Biochemist: The target is an anti-sigma factor antagonist from Amycolatopsis: MDDATRAGSPLLRISHRCVGTTHVIEVAGEVDAATAPELGRAAGPEFVDPAVAGLVVDLTGVGFIDSAGLTMLARLHSRTRERGAAFTVVAATHAVKRALRITGLDELFTVASELDGDLRPE

The starting design is a 70-residue minibinder: MSERERSAILLRLVELQRELAGIDKRLAEEVNRLLNRAIEIFDDDEKWEQNQPKIEKEIERIEKLKKEAQ

In silico complex, binder last:
């Protein structure tokens, strides 16, 4: 059972939480040209809030990322740093880890392999 | 060619796209297409060597166009 049913693209799912002054954006699905703008919009309000001291983009649920996703992350990093806030990416899947490594973004970003225990939901 | 040198090219493409996104949307899209191609061939030594001069030439052209648009 395969080509007889047209499956849609994986949906991007985004949620966020606040832990103190750190905002965590959790992302699941694929980050590409069709979905990267949604990630950008999700992070936008957090950049205008002067109380935000850190942004964590948790990509644990992301199985695919292309140039549009990578350049969106770079844009978020730049905007976060311009406000003096910390920027961290959580990268767990092979696809995301490889994409960050081959582009050198893993040397530009703070990258963790799992969400810090203080930031996890209880 | 070393993986580090390939990565430097990819990083430049990421940064170039970011710089262009608010200046020239069409050029930013060209950079994204170029970056996707570089990602696809990153681990293929033969394809990388065949394409690297073209990629670098395109970066040079796009940087010149960015400078003219500012």
């Amino acid at each position: 059972m395969d080509d007889a049913t047209r499956a849609g693209s994986p949906l991007l799912r985004i949620s966020h939480r606040c832990v103190g002054t750190t905002h965590v954006i959790e992302v699941a699905g694929e980050v590409d040209a069709a979905t990267a703008p949604e990630l950008g919009r999700a992070a936008g309000p957090e950049f205008v809030d002067p109380a935000v001291a850190g942004l964590v983009v948790d990509l644990t649920g992301v199985g695919f990322i292309d140039s549009a996703g990578l350049t969106m992350l770079a844009r978020l990093h730049s905007r976060t740093r311009e406000r003096g806030a910390a920027f961290t990416v959580v990268a767990a899947t092979h696809a995301v880890k490889r994409a960050l490594r081959i582009t050198g973004l893993d040397e530009l970003f703070t990258v963790a392999s799992e969400l810090d225990g203080d930031l996890r939901p209880e | 060619m070393s993986e580090r040198e390939r990565s430097a090219i990819l990083l430049r493409l990421v940064e170039l796209q970011r710089e262009l996104a608010g200046i020239d949307k069409r050029l930013a899209e060209e950079v994204n297409r170029l970056l996707n191609r570089a990602i696809e061939i990153f681990d293929d030594d033969e394809k990388w060597e065949q394409n690297q001069p073209k990629i670098e030439k395109e970066i040079e052209r796009i940087e010149k166009l960015k400078k003219e648009a500012q």

How does it sit?

Structural biologist: The structures and outcomes here are all predictions, with nothing measured in a lab. Binder helix 1 runs past the target's Arg101, Ile102, Thr103, Leu105, Thr71 and Arg75. Helix 2 meets the target's Ser67 and Ile102, and the following loop reaches its Arg98. Residues we mention numbered up to 43 are the binder's; higher ones are the target's.

Biochemist: Val14, in helix 1, rests against Thr71, Thr103 and Leu105. Does Val14 to Trp reduce binding?

Structural biologist: Yes, the predicted drop is large. No reliable pose emerges, probably because the indole is too big for this space. The starting design remains the working design.

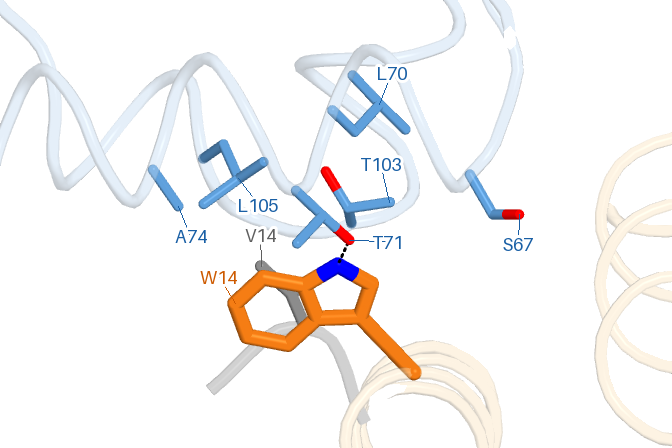
Val14 to Trp near Thr71, Thr103 and Leu105, with the old side chain gray, the new one orange and target residues blue. The close-ups each come from a single predicted structure, whose polar contacts are dashed; only those that persist from model to model count as bonds in the text.

Biochemist: Leu11, also in helix 1, only grazes Thr103 and Leu105. Is Leu11 to Phe positive, negative or null for affinity?

Structural biologist: Positive, the prediction says. The ring lies against Thr103, Leu105 and Leu108, though Arg18 loses its packing with Arg75. Phe seems to cover a hydrophobic patch that Leu hardly reaches. This becomes the working design.

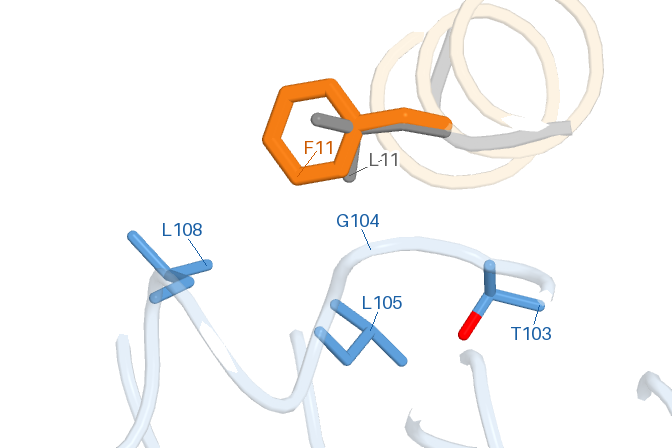
Leu11 to Phe near Thr103, Leu105 and Leu108.

Biochemist: Asn32, in helix 2, touches Ser67, hydrogen-bonds to it through the backbone, and also bonds to Thr71. How does Asn32 to Gln compare?

Structural biologist: It is predicted to bind far more weakly. Gln keeps those contacts and adds Ala68 and another bond to Ser67, while Val14 leaves Leu105. The contacts don't readily explain so large a drop.

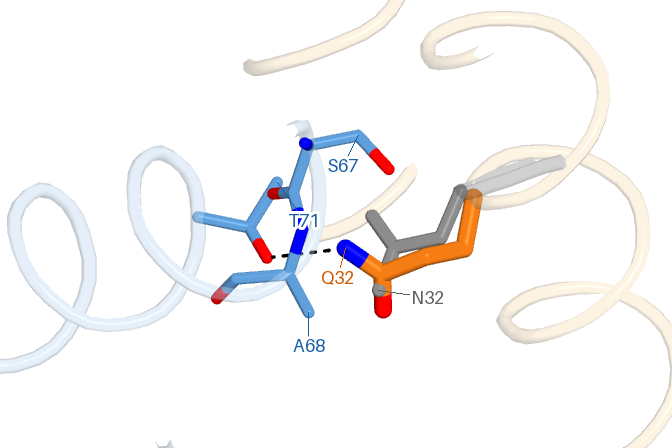
Asn32 to Gln near Ser67, Ala68 and Thr71.

Biochemist: Leu10, in helix 1, nestles against Ile102 and Thr103. What do you expect from Leu10 to Arg?

Structural biologist: Binding is likely much impaired, with no dependable pose. A long, charged side chain presumably suits this largely nonpolar contact poorly.

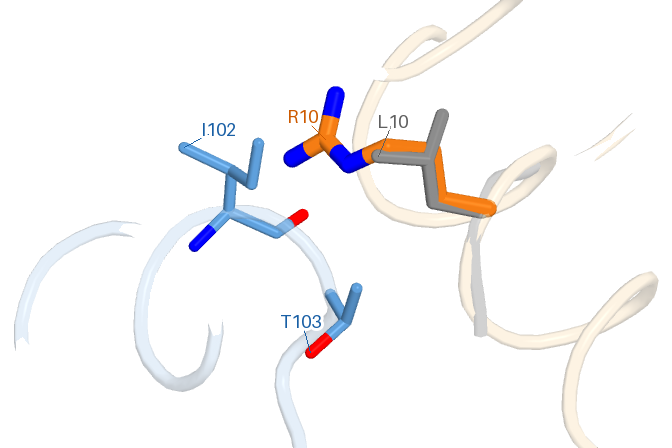
Leu10 to Arg near Ile102 and Thr103, overlaid on the working design's pose.

Biochemist: Asn32 bonds to Ser67 and Thr71, and the loop's Asp43 forms a salt bridge with Arg98. Asn32 to Thr with Asp43 to His: keep or toss?

Structural biologist: Toss; predicted binding worsens sharply. Thr retains only the backbone bond to Ser67, and His offers Arg98 a hydrogen bond in place of the charge pair. Either loss could matter.

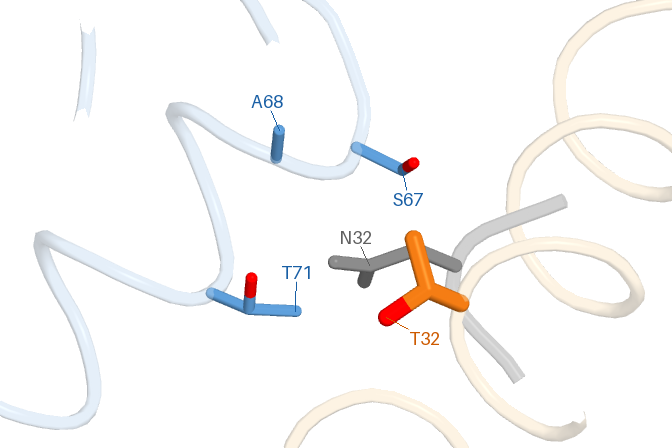
Asn32 to Thr near Ser67, Ala68 and Thr71.

Biochemist: Gln17, in helix 1, touches Thr71. Asn36, in helix 2, contacts Asp66 and bonds to Ser67's backbone and side chain. With Gln17 to Tyr and Asn36 to Thr, does the binder hold on differently?

Structural biologist: Yes, its predicted hold weakens. Tyr still meets Thr71, but Thr36 keeps only a hydrogen bond to Ser67. The thinner polar network may be responsible, though neither substitution is isolated.

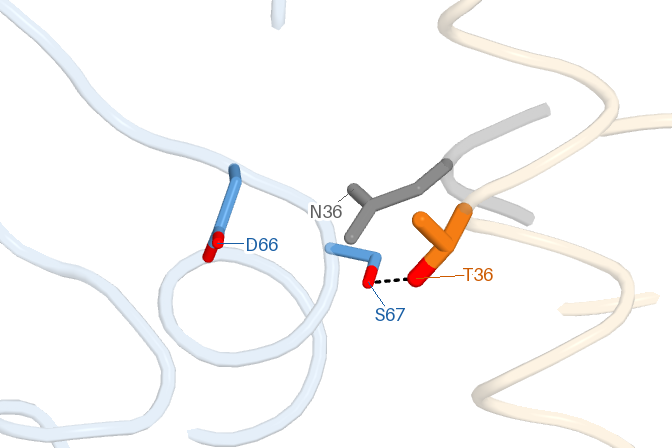
Asn36 to Thr near Asp66 and Ser67.

Biochemist: Phe11 covers Thr103, Leu105 and Leu108, and Gln17 meets Thr71. Does Phe11 to Leu with Gln17 to Arg reduce binding?

Structural biologist: Yes, greatly, in the prediction. Arg still touches Thr71, but Leu only skims the patch and Asn32 loses its Thr71 bond. Giving up the ring probably contributes, given the earlier comparison of Leu and Phe.

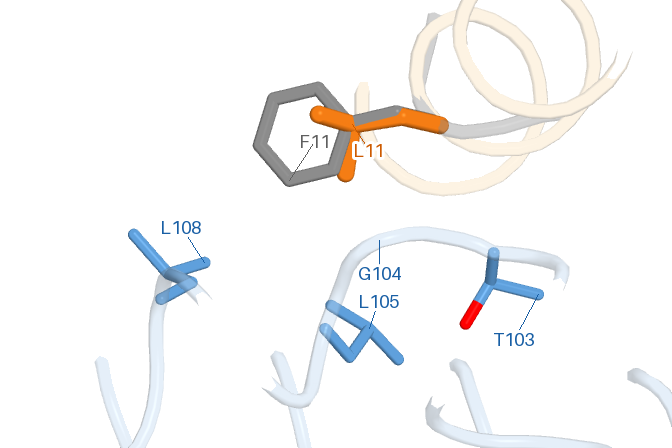
Phe11 to Leu near Thr103, Leu105 and Leu108.

Biochemist: Ile39 and Phe42, in helix 2, both lean on Ile102. How do you rate Ile39 to Trp with Phe42 to Leu?

Structural biologist: Strongly negative, most likely, and the pose is uncertain. Trp may crowd Ile102, or Leu may leave a gap beside it; this design can't tell us which.

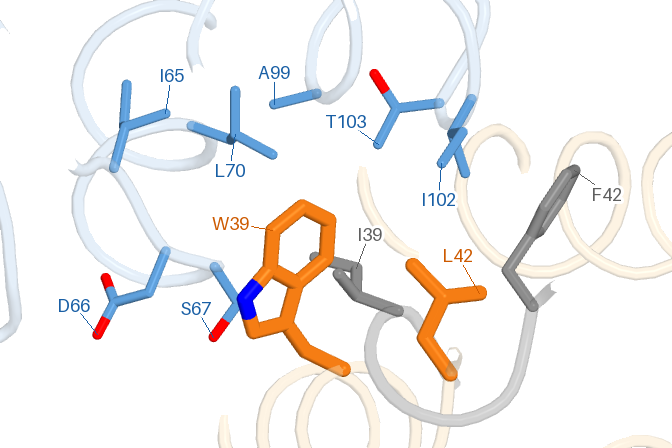
Ile39 to Trp and Phe42 to Leu near Ser67, Leu70 and Ile102.

Biochemist: Take Phe11 to Asn alone, replacing the ring on Thr103, Leu105 and Leu108. How does that bind?

Structural biologist: Much more weakly than the working design, as modelled. Asn bonds to Thr103's backbone but abandons both leucines. A hydrogen bond appears to be poor compensation for that hydrophobic cover.

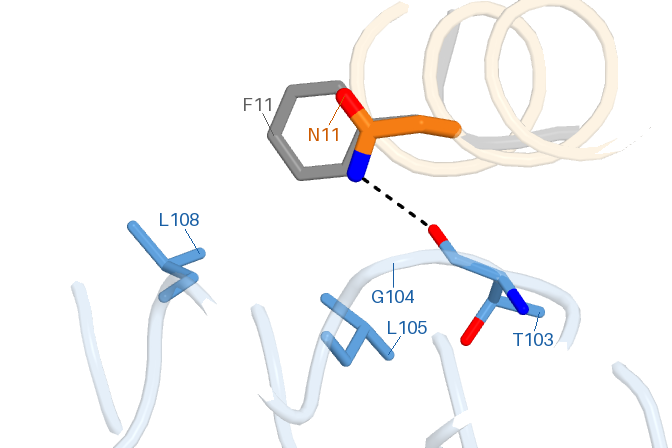
Phe11 to Asn near Thr103, Leu105 and Leu108.

Biochemist: What is expected of Asn32 to Thr alone, at the contact with Ser67 and Thr71?

Structural biologist: Binding is likely far poorer, so this substitution does harm even without His43. Only its backbone bond to Ser67 survives, and Asn36 loses its packing with Asp66 and Ser67. Since the longer Gln also fares badly, Asn's particular length and shape seem to matter.

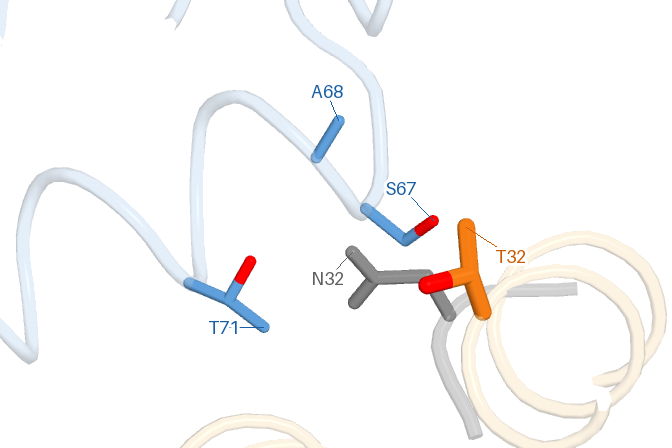
Asn32 to Thr near Ser67, Ala68 and Thr71.

Biochemist: Leu10 sits on Ile102 and Thr103, and Asn36 on Asp66 and Ser67. Leu10 to Phe with Asn36 to Asp: keep or toss?

Structural biologist: Toss; computed binding falls steeply and no clear pose remains. The ring may not fit, and Asp would put a negative charge beside Asp66 while removing a hydrogen-bond donor.

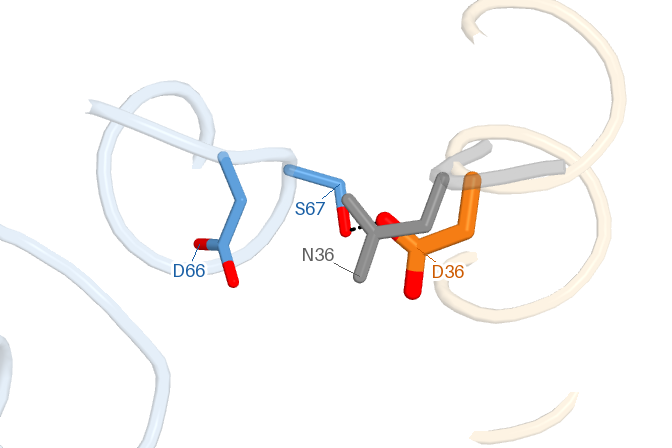
Asn36 to Asp near Asp66 and Ser67.

Biochemist: Now pair Leu10 to Phe, at Ile102 and Thr103, with Glu15 to Met, at a helix 1 position lacking steady target contact. Any difference in hold?

Structural biologist: Yes, a large predicted loss, again without a trustworthy pose. Phe10 is the likelier cause because it lies in the interface, but Met15 isn't cleared.

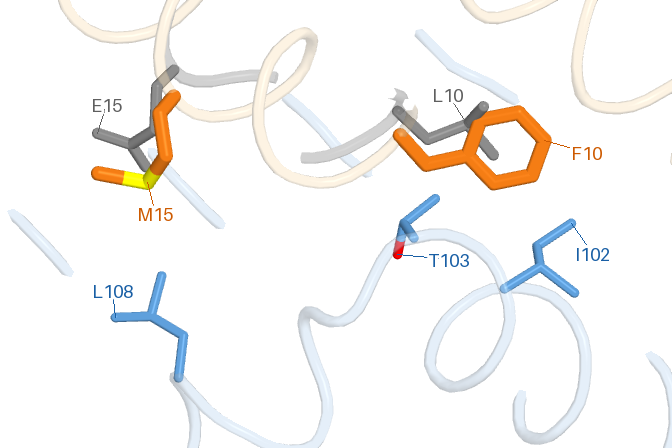
Leu10 to Phe and Glu15 to Met near Ile102, Thr103 and Leu108.

Biochemist: Glu3, early in helix 1, forms a salt bridge with Arg101, while Glu15 has no steady partner. Does Glu3 to Asp with Glu15 to Asp reduce binding?

Structural biologist: Yes, the modelled reduction is large. Neither Asp holds a target contact, and Val14 leaves Leu105, although Arg18 and Ala21 gain contact with Arg75. Asp3 may be too short to reach the target, and Asp also tends to destabilize helices.

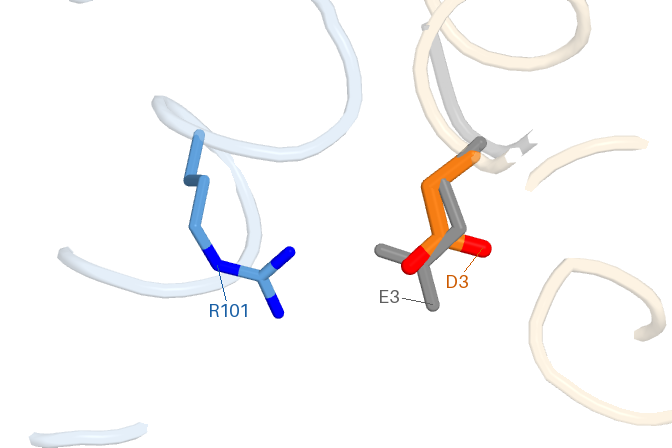
Glu3 to Asp near Arg101.

Biochemist: How do you rate Leu10 to Phe with Asn32 to Gln, altering the contacts with Ile102 and Thr103 and with Ser67 and Thr71?

Structural biologist: Very negative, most likely, with no settled pose. Gln32 is already unfavorable alone, so this says little about Phe10.

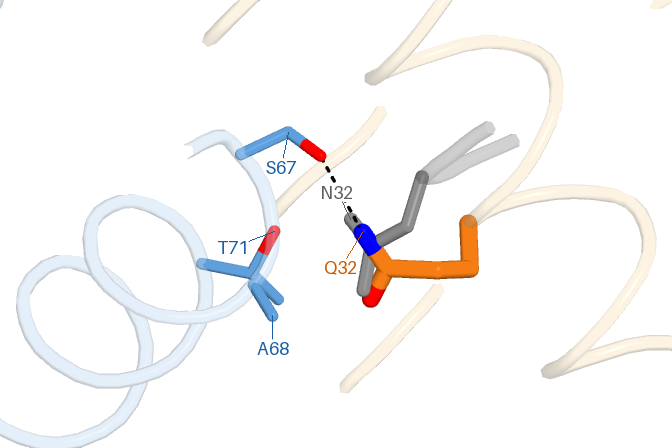
Asn32 to Gln near Ser67, Ala68 and Thr71.

Biochemist: Phe11 covers the leucine patch, and Asn36 meets Asp66 and Ser67. How does Phe11 to Asn with Asn36 to Tyr compare?

Structural biologist: Its predicted binding is far weaker, and it can't be placed reliably. Asn11 alone still gives a pose, so the bulky Tyr may add disruption near Ser67.

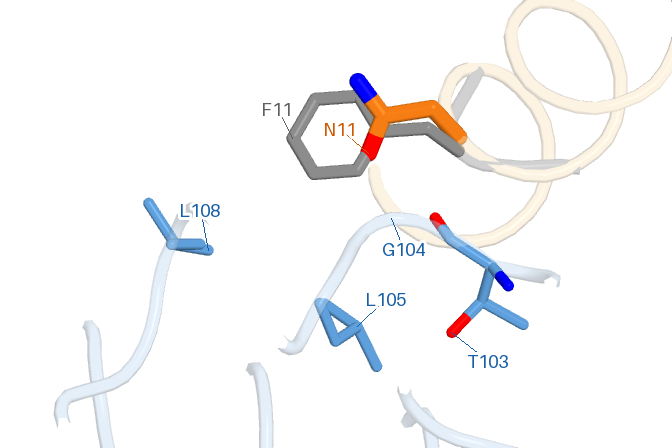
Phe11 to Asn near Thr103, Leu105 and Leu108, overlaid on the working design's pose.

Biochemist: Arg18, in helix 1, just brushes Ala74, Arg75 and Ser78, while Asn32 bonds to Ser67 and Thr71. What do you expect from Arg18 to Tyr with Asn32 to Ser?

Structural biologist: Binding is likely impaired. Tyr lies against Arg75 and Gln17 gains a bond to Thr71, but Ser keeps only the backbone bond to Ser67. That resembles Thr32, making Ser the more plausible cause.

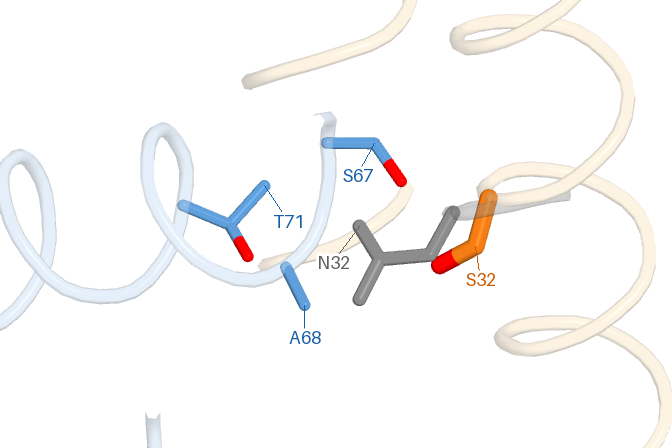
Asn32 to Ser near Ser67, Ala68 and Thr71.

Biochemist: Glu3 pairs with Arg101, and Arg18 skims Ala74, Arg75 and Ser78. Glu3 to Phe with Arg18 to Met: keep or toss?

Structural biologist: Keep; predicted binding improves. Phe lies against Arg101 and Ile102, so the salt bridge is replaceable, and Met settles on Ala74. Added nonpolar contact may help, as may removing a positive charge near Arg75, but the credit can't be divided. Both enter the working design.

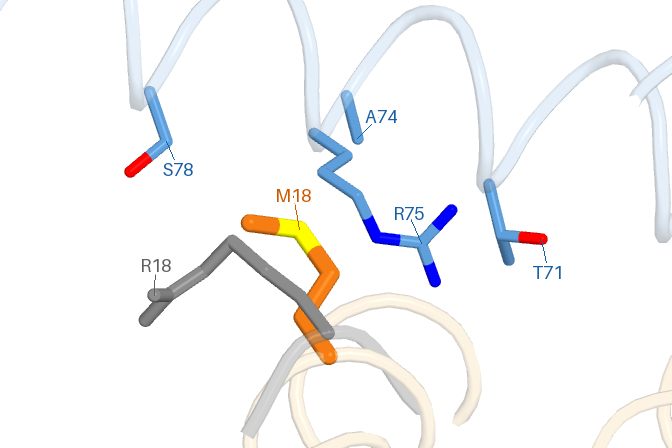
Arg18 to Met near Ala74, Arg75 and Ser78.

Biochemist: Phe11 still covers Thr103, Leu105 and Leu108, and Gln17 touches Thr71. Does Phe11 to Leu with Gln17 to His change the hold?

Structural biologist: Yes, it loosens greatly in the prediction. His touches Ala68 and bonds to Thr71, but Asn32 loses its own Thr71 bond and Leu hardly reaches the patch. Those losses probably outweigh the additions.

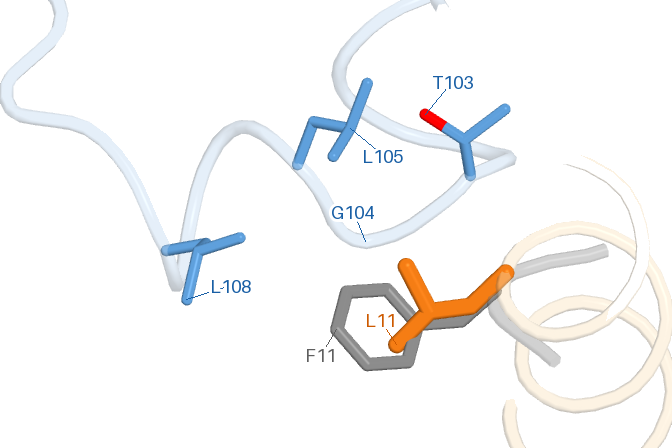
Phe11 to Leu near Thr103, Leu105 and Leu108.

Biochemist: Leu10 rests on Ile102 and Thr103, and Gln17 on Thr71. Does Leu10 to Phe with Gln17 to Arg reduce binding?

Structural biologist: Yes, severely by prediction, leaving no credible pose. Phe10 never appears alone, but every design containing it loses its pose, which suggests a tight space.

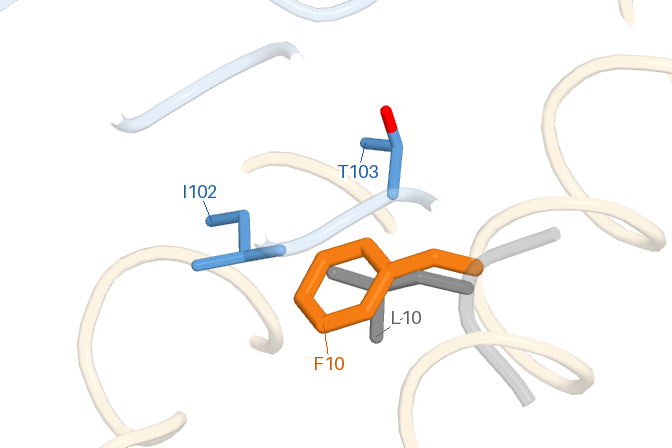
Leu10 to Phe near Ile102 and Thr103.

Biochemist: Which design is best overall?

Structural biologist: The one carrying Glu3 to Phe, Leu11 to Phe and Arg18 to Met. Its interface is confidently modelled, and its predicted binding is far better than the starting design's: MSFRERSAILFRLVELQMELAGIDKRLAEEVNRLLNRAIEIFDDDEKWEQNQPKIEKEIERIEKLKKEAQ

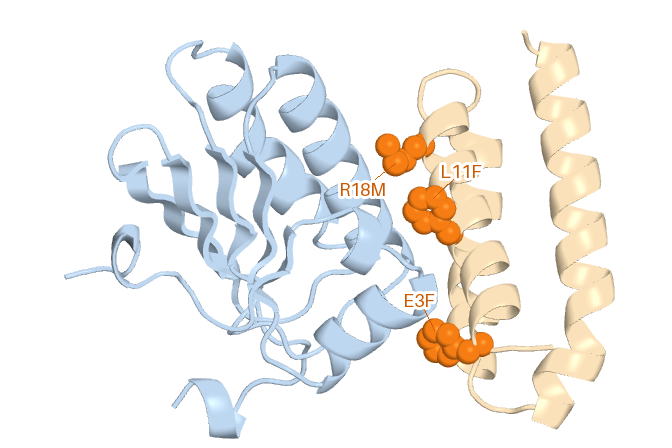
The final complex, with the target pale blue, the binder pale orange and side chains that differ from the start as orange spheres.

Biochemist: What does this target want from a binder?

Structural biologist: The predictions favor closely fitted nonpolar side chains along helix 1: Phe11 over Thr103, Leu105 and Leu108, Leu10 against Ile102 and Thr103, and a compact Val14 by Thr71. Phe3 on Arg101 and Ile102 and Met18 on Ala74 are favored as a pair.

Around Ser67 they favor short amides, most clearly Asn32, which also bonds to Thr71, and probably Asn36. The best design also retains Ser7 bonding to Ile102's backbone, Gln17 on Thr71, Leu35 on Ser67, Ile39 and Phe42 on Ile102, and Asp43 paired with Arg98, though none is varied alone.

They disfavor Arg and probably Phe at position 10, smaller or polar residues at 11, Trp at 14, and lengthening or shortening Asn32.